How does a binder grip a surface where oily and aromatic side chains on strands sit beside loops bearing charges and exposed backbone? It must cover the nonpolar parts while giving buried polar groups something in return for the water they lose. Here the target is Dirigent protein 12 from Arabidopsis thaliana, and the binder is a nanobody with binding loops CDR1, CDR2 and CDR3. Nothing was measured: all structures and effects on binding are computed predictions.

Target sequence: YVPKSFDLKKPCKHFVLYLHNIAYDGDNAANATAATIVKPLGLGDHSFGELIIINNPVTLDQNYLSKPVARAQGFYFYNMKTNYNAWVAWTLVFNSTKHKGTFTIMDANPFGLQPARDLSIVGGTGDFLMTRGIATFKTKLTQGSKYFCVEMNIKLYECY

Starting nanobody: EVQLVESGGGVVQPGRSLRLSCAASGFKLLKWGVHWVRQAPGKGLEWIGNILMFDLINYNPSLKSLVTISRDDSTNTLYLQMNSLRAEDTAIYYCAREDDSEINPDYTYYFDSWGKGTLVTVSS

Modelled complex:
């Protein structure tokens, strides 16, 4: 199966999602959704070498208490000494009334240098079988030292 | 011990500029949300702006053309640059660190540490 045409203006699915990352701080085990499993190496001021595992809620608005439509499962790590830059492997797992299935975002995430940045969607299952697309990330909200919210503008170009 | 110390206040003429400093100790500014807030005589607190985790900067829309927030990570110091000062900018200026004990789903900021403030008087 090969799509006959490709048009950046005509994704076959388009939605805007919000990922909420609530880092474990030693005291918030009931609420944390992310945890550092490899500590930073002390190279620069941007957490070079830190590896974070996640099972983060994904919602339709910026309120982390809203009912999730998906969960992002996977990890990210920081890999630049001089600026905020991550590498991401997140599988969004949907089990809602509208969608059942997964798709995976896997790419560099240069969020310190690019307020809006494009990441590859590199496959999927179920309702997202063998999908390809682009996720545009924007950091929308942070609070304290442990919470951030990322807007993910999802455009899928291969829908089966 | 978390500590925030403001400095750089004083008497200035209208139309001039002034830079305030907030020296932080006991935590790293680059990892926390820290805000500038002011209180004019006989008035409540007015939020000026913040610098958040990942270098996100937000301003009070009514002040955004007059102020700039920046940070020097090597000295762990937060700055507030104020331009075109007016008599109404006379206030005590505080820096404050966001509370990190609970995540608040609304847009209300809570602060767990404050400086003592630095007085700015704009007079001719």
């Amino acid at each position: 199966y090969v799509p006959k045409s490709f048009d950046l203006k005509k994704p076959c699915k388009h939605f805007v999602l919000y990922l909420h990352n609530i880092a474990y701080d030693g005291d918030n085990a009931a609420n944390a959704t992310a945890a550092t499993i490899v500590k930073p190496l002390g190279l620069g001021d941007h957490s070079f070498g830190e590896l974070i595992i996640i099972n983060n809620p994904v919602t339709l608005d910026q309120n982390y208490l809203s009912k999730p439509v998906a969960r992002a499962q996977g990890f990210y790590f920081y890999n630049m000494k001089t600026n905020y830059n991550a590498w991401v492997a997140w599988t969004l797992v949907f089990n809602s009334t509208k969608h059942k299935g997964t798709f995976t975002i896997m790419d560099a995430n240069p969020f310190g240098l690019q307020p809006a940045r494009d990441l590859s969607i590199v496959g999927g299952t179920g309702d997202f079988l063998m999908t390809r697309g682009i996720a545009t990330f924007k950091t929308k909200l942070t609070q304290g030292s442990k919470y951030f919210c990322v807007e993910m503008n999802i455009k899928l170009y291969e829908c089966y | 011990e978390v500590q925030l110390v403001e400095s750089g206040g004083g008497v200035v003429q209208p139309g001039r500029s002034l830079r305030l400093s907030c020296a932080a100790s006991g935590f790293k500014l680059l990892k926390w949300g820290v805000h500038w807030v002011r209180q004019a005589p006989g008035k409540g607190l007015e939020w000026i702006g913040n610098i958040l985790m990942f270098d996100l900067i937000n301003y009070n829309p009514s002040l955004k053309s007059l102020v700039t927030i920046s940070r020097d990570d090597s000295t762990n110091t937060l700055y507030l640059q104020m331009n075109s000062l007016r008599a109404e900018d006379t206030a005590i200026y505080y820096c404050a660190r966001e509370d990190d004990s609970e995540i608040n789903p609304d847009y209300t900021y809570y602060f767990d540490s404050w400086g003592k403030g630095t007085l700015v008087t704009v007079s001719s």

Numbering runs sequentially along each chain, without an antibody scheme. Each step makes swaps in the parent, the best nanobody so far.

## Step 1: Positions 53, 54 and 104

What do Met53Gln and Phe54Lys in CDR2 do alongside Asn104Tyr in CDR3?

Result: The variant underperforms in silico and is dropped. Neither it nor the parent is placed reliably on the target, so contacts cannot explain why.

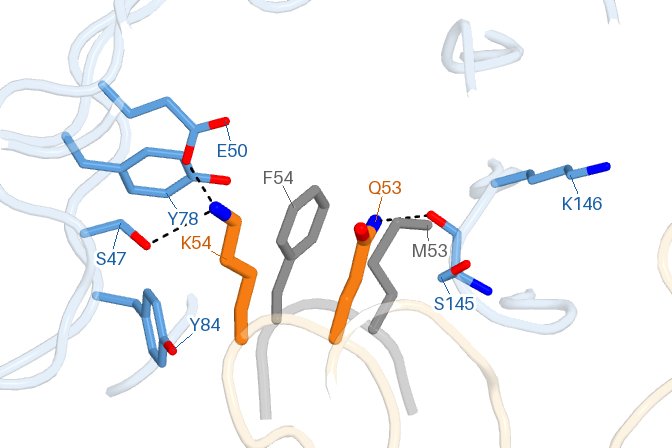
Phe54Lys and Met53Gln, with the old binder overlaid on the new pose, old side chains gray, new ones orange, and target residues including Tyr78, Tyr84 and Ser145 blue. These views use one predicted model apiece and draw its polar contacts as dashes; the text follows the consensus of the predictions, so the two can differ.

## Step 2: Positions 29, 30 and 55

How do Leu29Ile and Leu30Arg in CDR1 fare with Asp55Trp in CDR2?

Result: Together they are predicted to be harmful, so the parent stays. Again there is no dependable binding geometry to interpret.

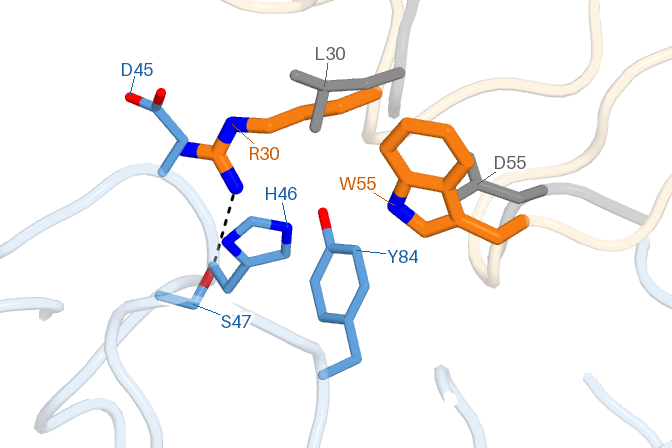
Leu30Arg and Asp55Trp near target Asp45, His46 and Tyr84.

## Step 3: Position 53

What happens with Met53Arg alone?

Result: It outperforms the parent in silico and is carried forward. The nanobody now has a credible placement, with Arg53 lying against target Thr142 and Ser145. Its backbone hydrogen-bonds to Thr142, and its side chain to the backbone of Ser145. Methionine's side chain cannot donate such a bond, which may explain the gain.

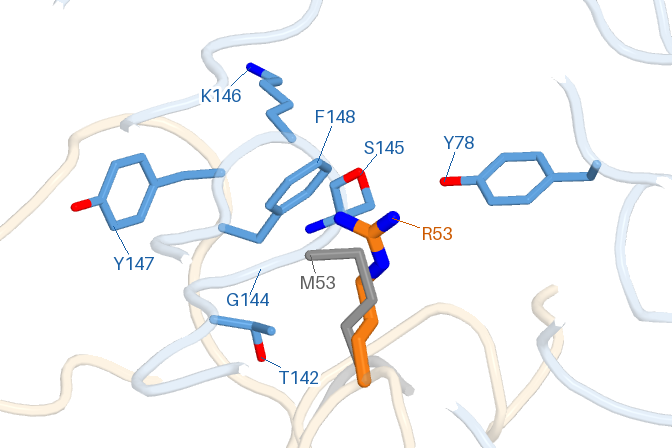
Met53Arg near target Thr142, Ser145 and Phe148.

## Step 4: Position 30

Does Leu30Arg matter on its own?

Result: It is predicted to be harmless but no better, and is not kept. Leu30 touches target Asp45 and bonds through its backbone to target Tyr84. Arginine contacts both and adds a hydrogen bond to target His46. Losses elsewhere, including the contact of binder Leu56 with target Leu141, may offset this.

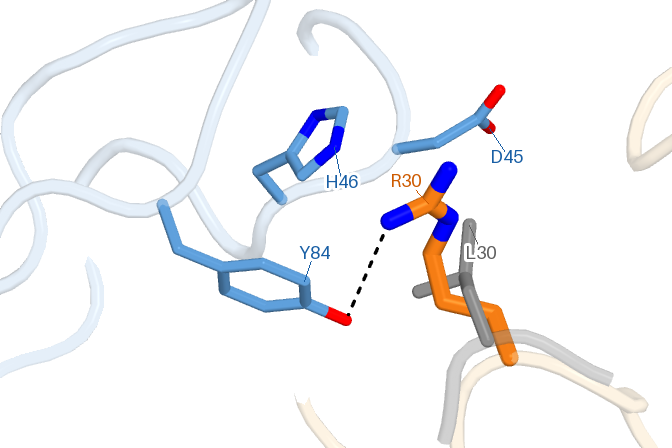
Leu30Arg beside target Asp45, His46 and Tyr84.

## Step 5: Position 102

What follows from removing a CDR3 charge with Glu102Val?

Result: The swap is predicted to be slightly helpful and joins the parent. Both residues only graze target Gln143, leaving the small gain unexplained.

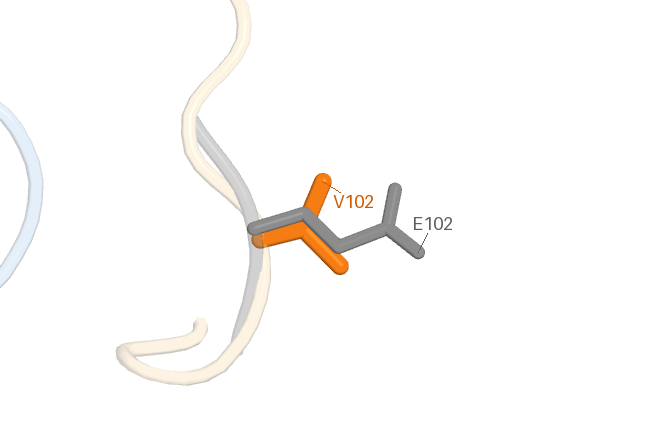
Glu102Val, with no target residue close enough to draw.

## Step 6: Positions 30, 52 and 102

How does the nanobody take Leu30Phe, Leu52Gly and Val102Pro?

Result: It underperforms in silico, and the parent stands. Phe30 keeps leucine's contacts, Gly52 in CDR2 nearly loses target Thr142, and Pro102 skims target Asn31 and Tyr64 instead of Gln143. Glycine loosens a backbone and proline restricts it, so loop shape may suffer, but no swap is isolated.

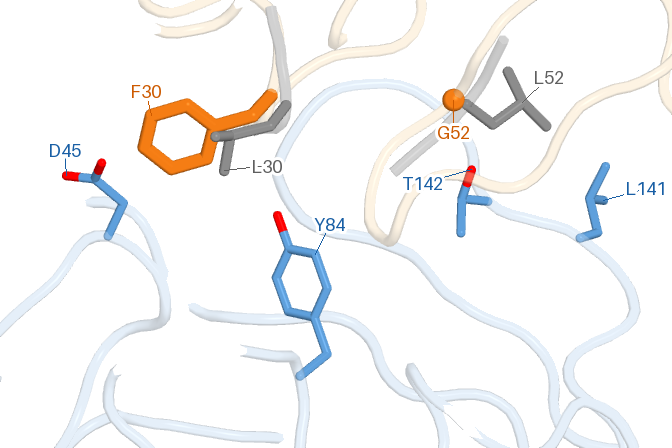
Leu30Phe and Leu52Gly near target Asp45, Tyr84 and Thr142.

## Step 7: Position 54

What does Phe54Met, trading a ring for a flexible chain, do?

Result: It is predicted to be very harmful and is discarded. Phe54 nestles among target Tyr84, Phe111, Thr142 and Phe148. Methionine reaches target Thr139 but loses Tyr84, and binder Arg53 loses its bond to target Ser145. This aromatic cluster probably favors a broad, rigid ring.

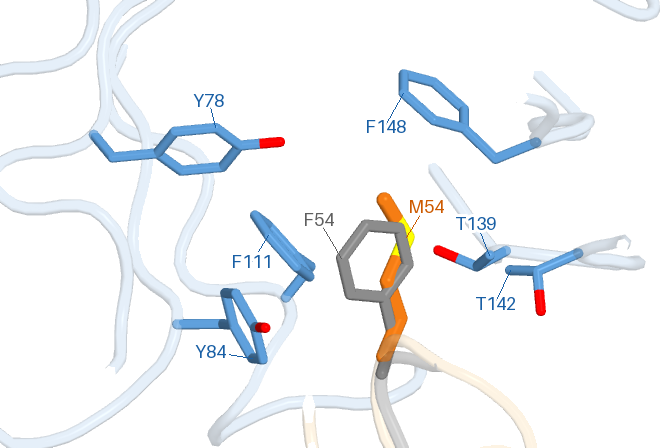
Phe54Met among target Tyr84, Phe111 and Phe148.

## Step 8: Position 30

What if Leu30Gly removes this side chain?

Result: The variant slightly underperforms in silico, so leucine stays. The backbone bond to target Tyr84 survives, but packing against target Asp45 disappears, suggesting a modest role for the side chain.

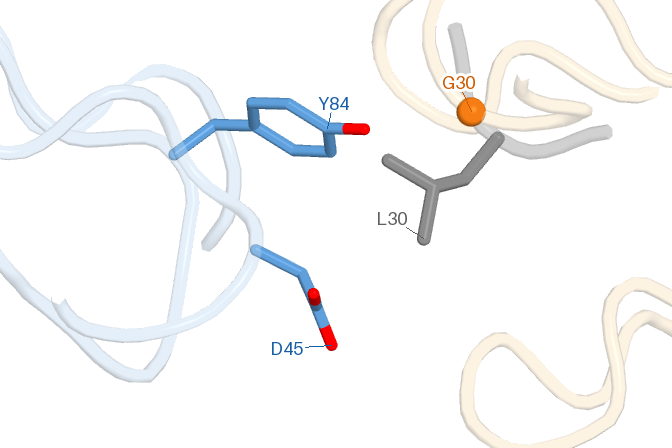
Leu30Gly beside target Asp45 and Tyr84.

## Step 9: Position 30

How does an acid, Leu30Glu, fare here?

Result: This swap is predicted to be harmful and is dropped. Glu30 keeps the backbone bond to target Tyr84 but puts negative charge beside target Asp45, where leucine packed. Repulsion is a likely cost, despite a new salt bridge from binder Lys31 to target Glu50.

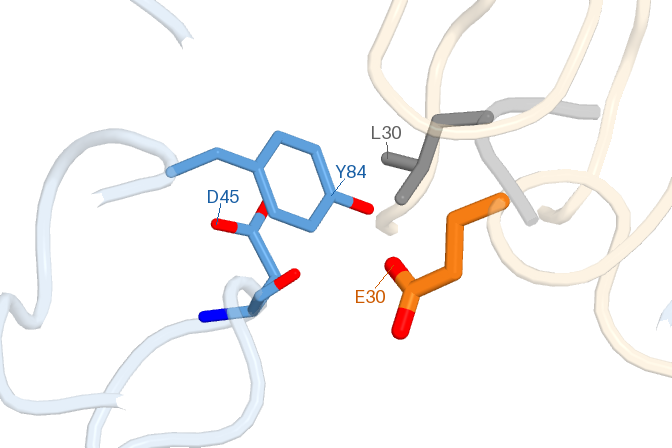
Leu30Glu beside target Asp45 and Tyr84.

## Step 10: Position 102

Does Val102His change anything?

Result: It ties with the parent in silico, and valine stays. Histidine gives up valine's faint touch on target Gln143. Elsewhere, binder Tyr107 gains contact with target Tyr64 as binder Pro105 loses it, perhaps an even trade.

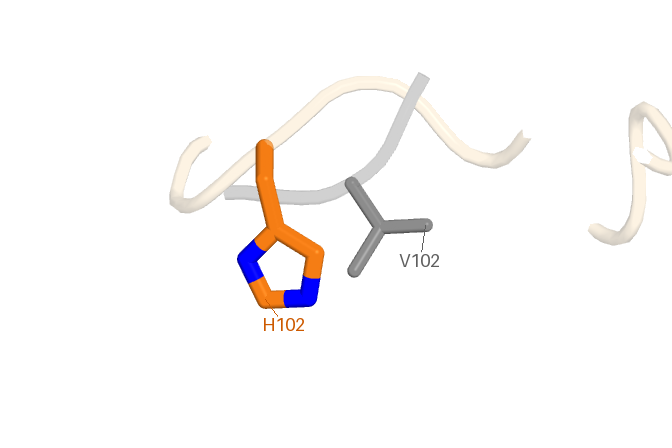
Val102His, with no target residue within drawing range.

## Step 11: Position 52

What comes of Leu52Arg?

Result: The swap is predicted to be harmless, without benefit, and is not adopted. Leucine's packing against target Thr142 becomes a hydrogen bond to that residue's backbone, so either interaction seems acceptable.

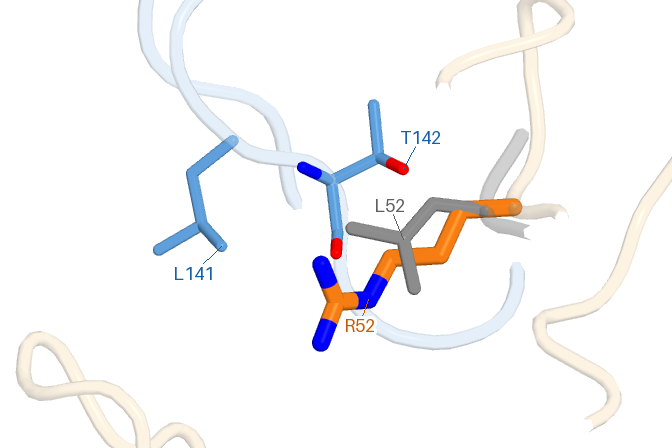
Leu52Arg beside target Leu141 and Thr142.

## Step 12: Position 102

What about a positive charge, Val102Lys?

Result: The variant matches the parent in silico and does not replace it. Lysine, like valine, only brushes target Gln143, consistent with a side chain at the margin of the interface.

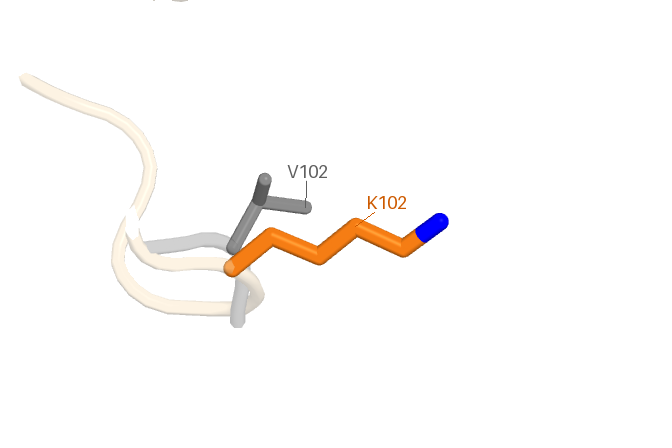
Val102Lys, with no target residue near enough to show.

## Step 13: Position 53

What happens when Arg53Met restores the starting residue?

Result: The reversal underperforms in silico, so arginine remains. Methionine still rests against target Thr142 and Ser145, but the hydrogen bonds vanish, suggesting that this packing alone cannot replace them.

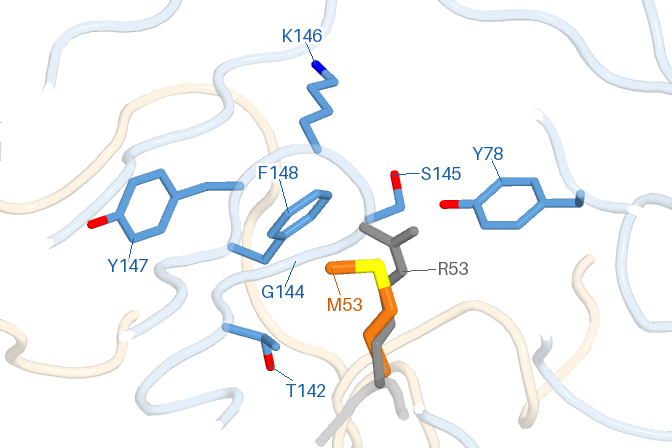
Arg53Met near target Thr142 and Ser145.

## Step 14: Positions 30, 52 and 53

How do Leu30Phe, Leu52Gly and Arg53Met behave together?

Result: The set is predicted to be harmless, and the parent is retained. Phe30 preserves leucine's contacts, while Gly52 hardly reaches target Thr142. Met53 lacks arginine's hydrogen bonds but now spreads onto target Lys146, Tyr147 and Phe148. That wider packing may compensate, so a swap's cost can depend on its neighbors.

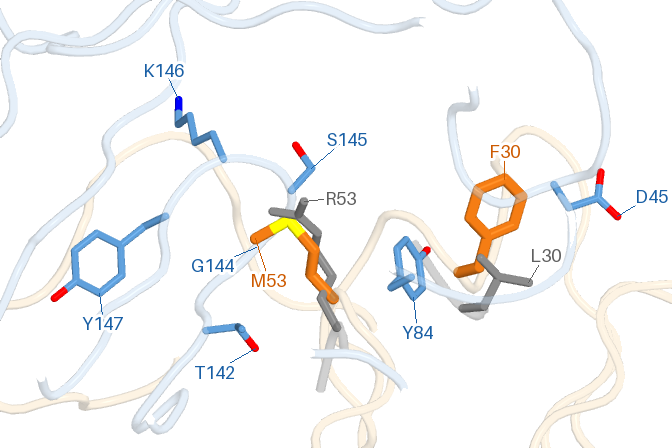
Arg53Met and Leu30Phe near target Asp45, Thr142, Lys146 and Tyr147.

## Step 15: Positions 53, 55 and 107

And if Arg53Met comes with Asp55Glu and Tyr107Gly?

Result: This combination underperforms in silico and is set aside. The longer Glu55 bonds to target His46 and meets target Tyr84 more fully, while position 107 in CDR3 has little contact either way. Met53 again lacks the hydrogen bonds, and binder Leu56 leaves target Thr139 and Leu141. These losses may dominate, though no single swap can be blamed.

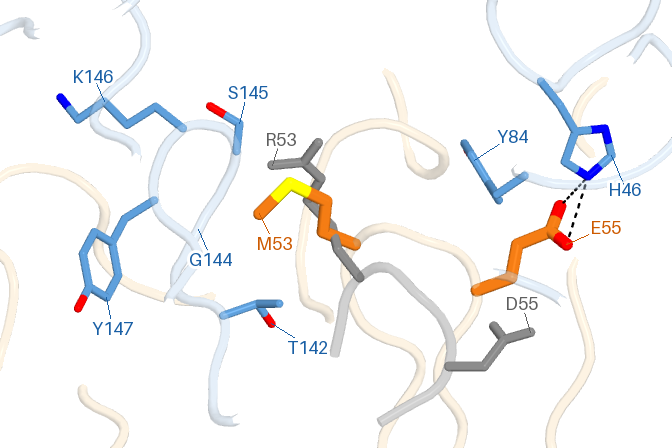
Arg53Met and Asp55Glu near target His46, Tyr84, Thr142 and Ser145.

## Step 16: Position 100

What is the effect of Asp100Tyr in CDR3?

Result: It is predicted to be harmful, so aspartate stays. Asp100 fits against the target turn from Gly144 to Lys146, hydrogen-bonding to the side chain and backbone of Ser145. Tyrosine still touches the turn but loses the Ser145 bonds. A compact acceptor probably suits this spot better than a bulky ring.

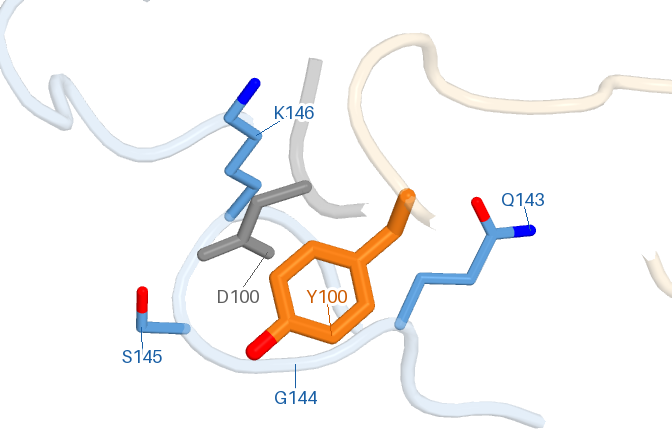
Asp100Tyr beside target Gln143, Gly144, Ser145 and Lys146.

## Step 17: Position 105

How does CDR3 respond to Pro105Asn?

Result: The variant draws level in silico, and proline is retained. Packing against target Tyr64 gives way to contact with target Leu141 and hydrogen bonds to target Tyr147 and the Gln62 backbone, apparently a balanced exchange.

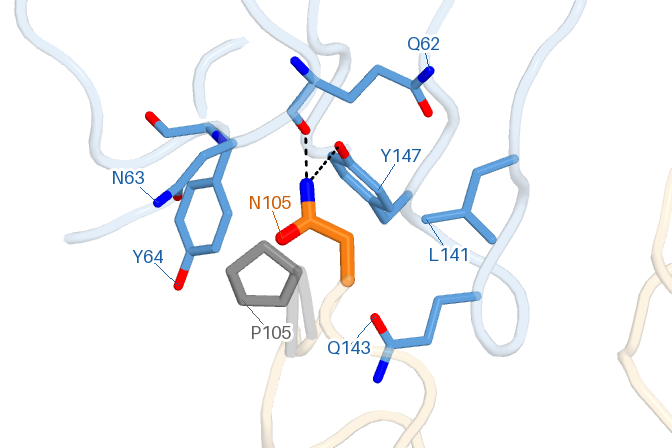
Pro105Asn among target Gln62, Tyr64, Leu141 and Tyr147.

## Step 18: Positions 30, 106 and 108

What does Leu30Arg do with Asp106Gly and Thr108Val in CDR3?

Result: The trio outperforms the parent in silico and is carried forward. Arg30 keeps contact with target Asp45 and bonds to its backbone, replacing leucine's bond to target Tyr84. Positions 106 and 108 have no lasting target contact before or after, yet binder Asp99 and Asp100 gain bonds to target Gln143 and Lys146, respectively. CDR3 may settle differently. Leu30Arg alone was neutral in an earlier parent, so credit goes to the combination.

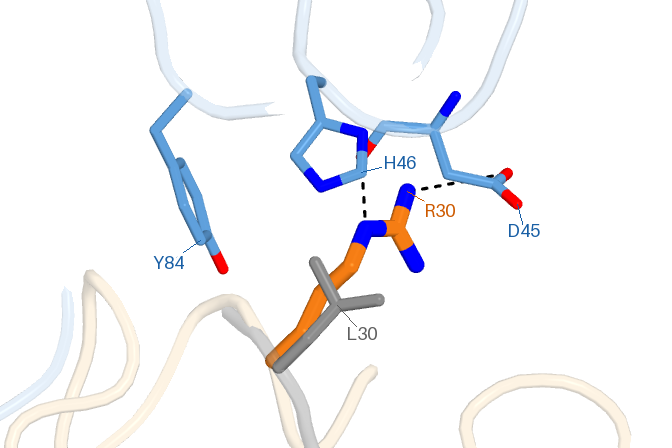
Leu30Arg near target Asp45, His46 and Tyr84.

## Step 19: Positions 31, 52 and 54

What results from Lys31Leu, Leu52Ser and Phe54Val?

Result: They are predicted to be very harmful and are rejected. The nanobody no longer has a reliable placement. In the parent, Lys31 and Leu52 touch the target only lightly, whereas Phe54 sits in its aromatic cluster. Losing that ring is the likeliest cause given step 7, although it is not isolated here.

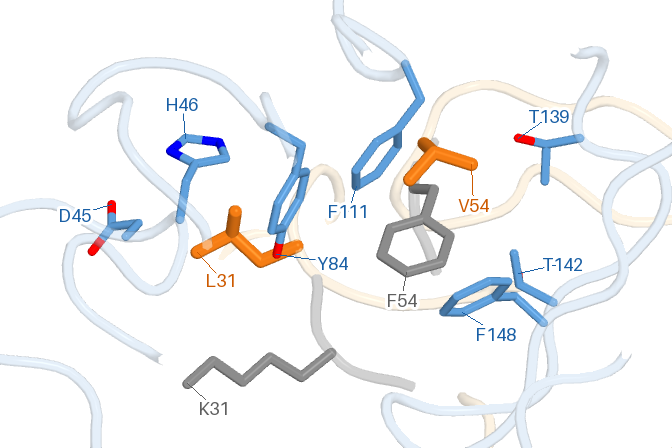
Phe54Val and Lys31Leu with target Asp45, Tyr84, Phe111 and Phe148.

## The resulting design and its lessons

The best design comes from step 18 and carries Leu30Arg, Met53Arg, Glu102Val, Asp106Gly and Thr108Val. It far outperforms the start in silico, with moderate confidence in its modelled interface.

Final nanobody: EVQLVESGGGVVQPGRSLRLSCAASGFKLRKWGVHWVRQAPGKGLEWIGNILRFDLINYNPSLKSLVTISRDDSTNTLYLQMNSLRAEDTAIYYCAREDDSVINPGYVYYFDSWGKGTLVTVSS

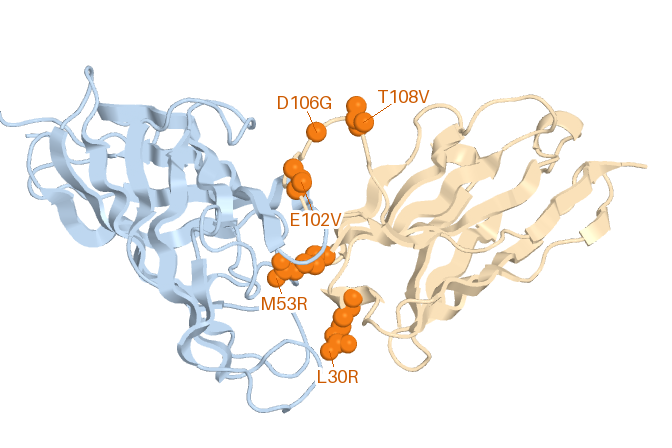
The final complex, with the target pale blue, the binder pale orange and side chains that differ from the start as orange spheres.

The predictions favor an aromatic anchor beside a hydrogen-bonded grip on the target's Thr142 to Lys146 stretch. In CDR2, that means Phe54 against target Tyr84, Phe111 and Phe148, and Arg53 donating to the target Ser145 backbone. In CDR3, it means a small acceptor, Asp100, which in the final model also forms a salt bridge with target Lys146. Binder Leu56, Ile103 and Pro105 add nonpolar contact around target Leu141, Tyr64 and Tyr147, though only position 105 was varied, and it accepts asparagine.

Binder position 30 does well with leucine or arginine, position 52 tolerates both too, and position 102 accepts valine, histidine or lysine. The predictions argue against an acid facing target Asp45, a bulky ring at binder position 100, giving up Arg53's hydrogen bonds without compensation and, above all, removing the ring at position 54.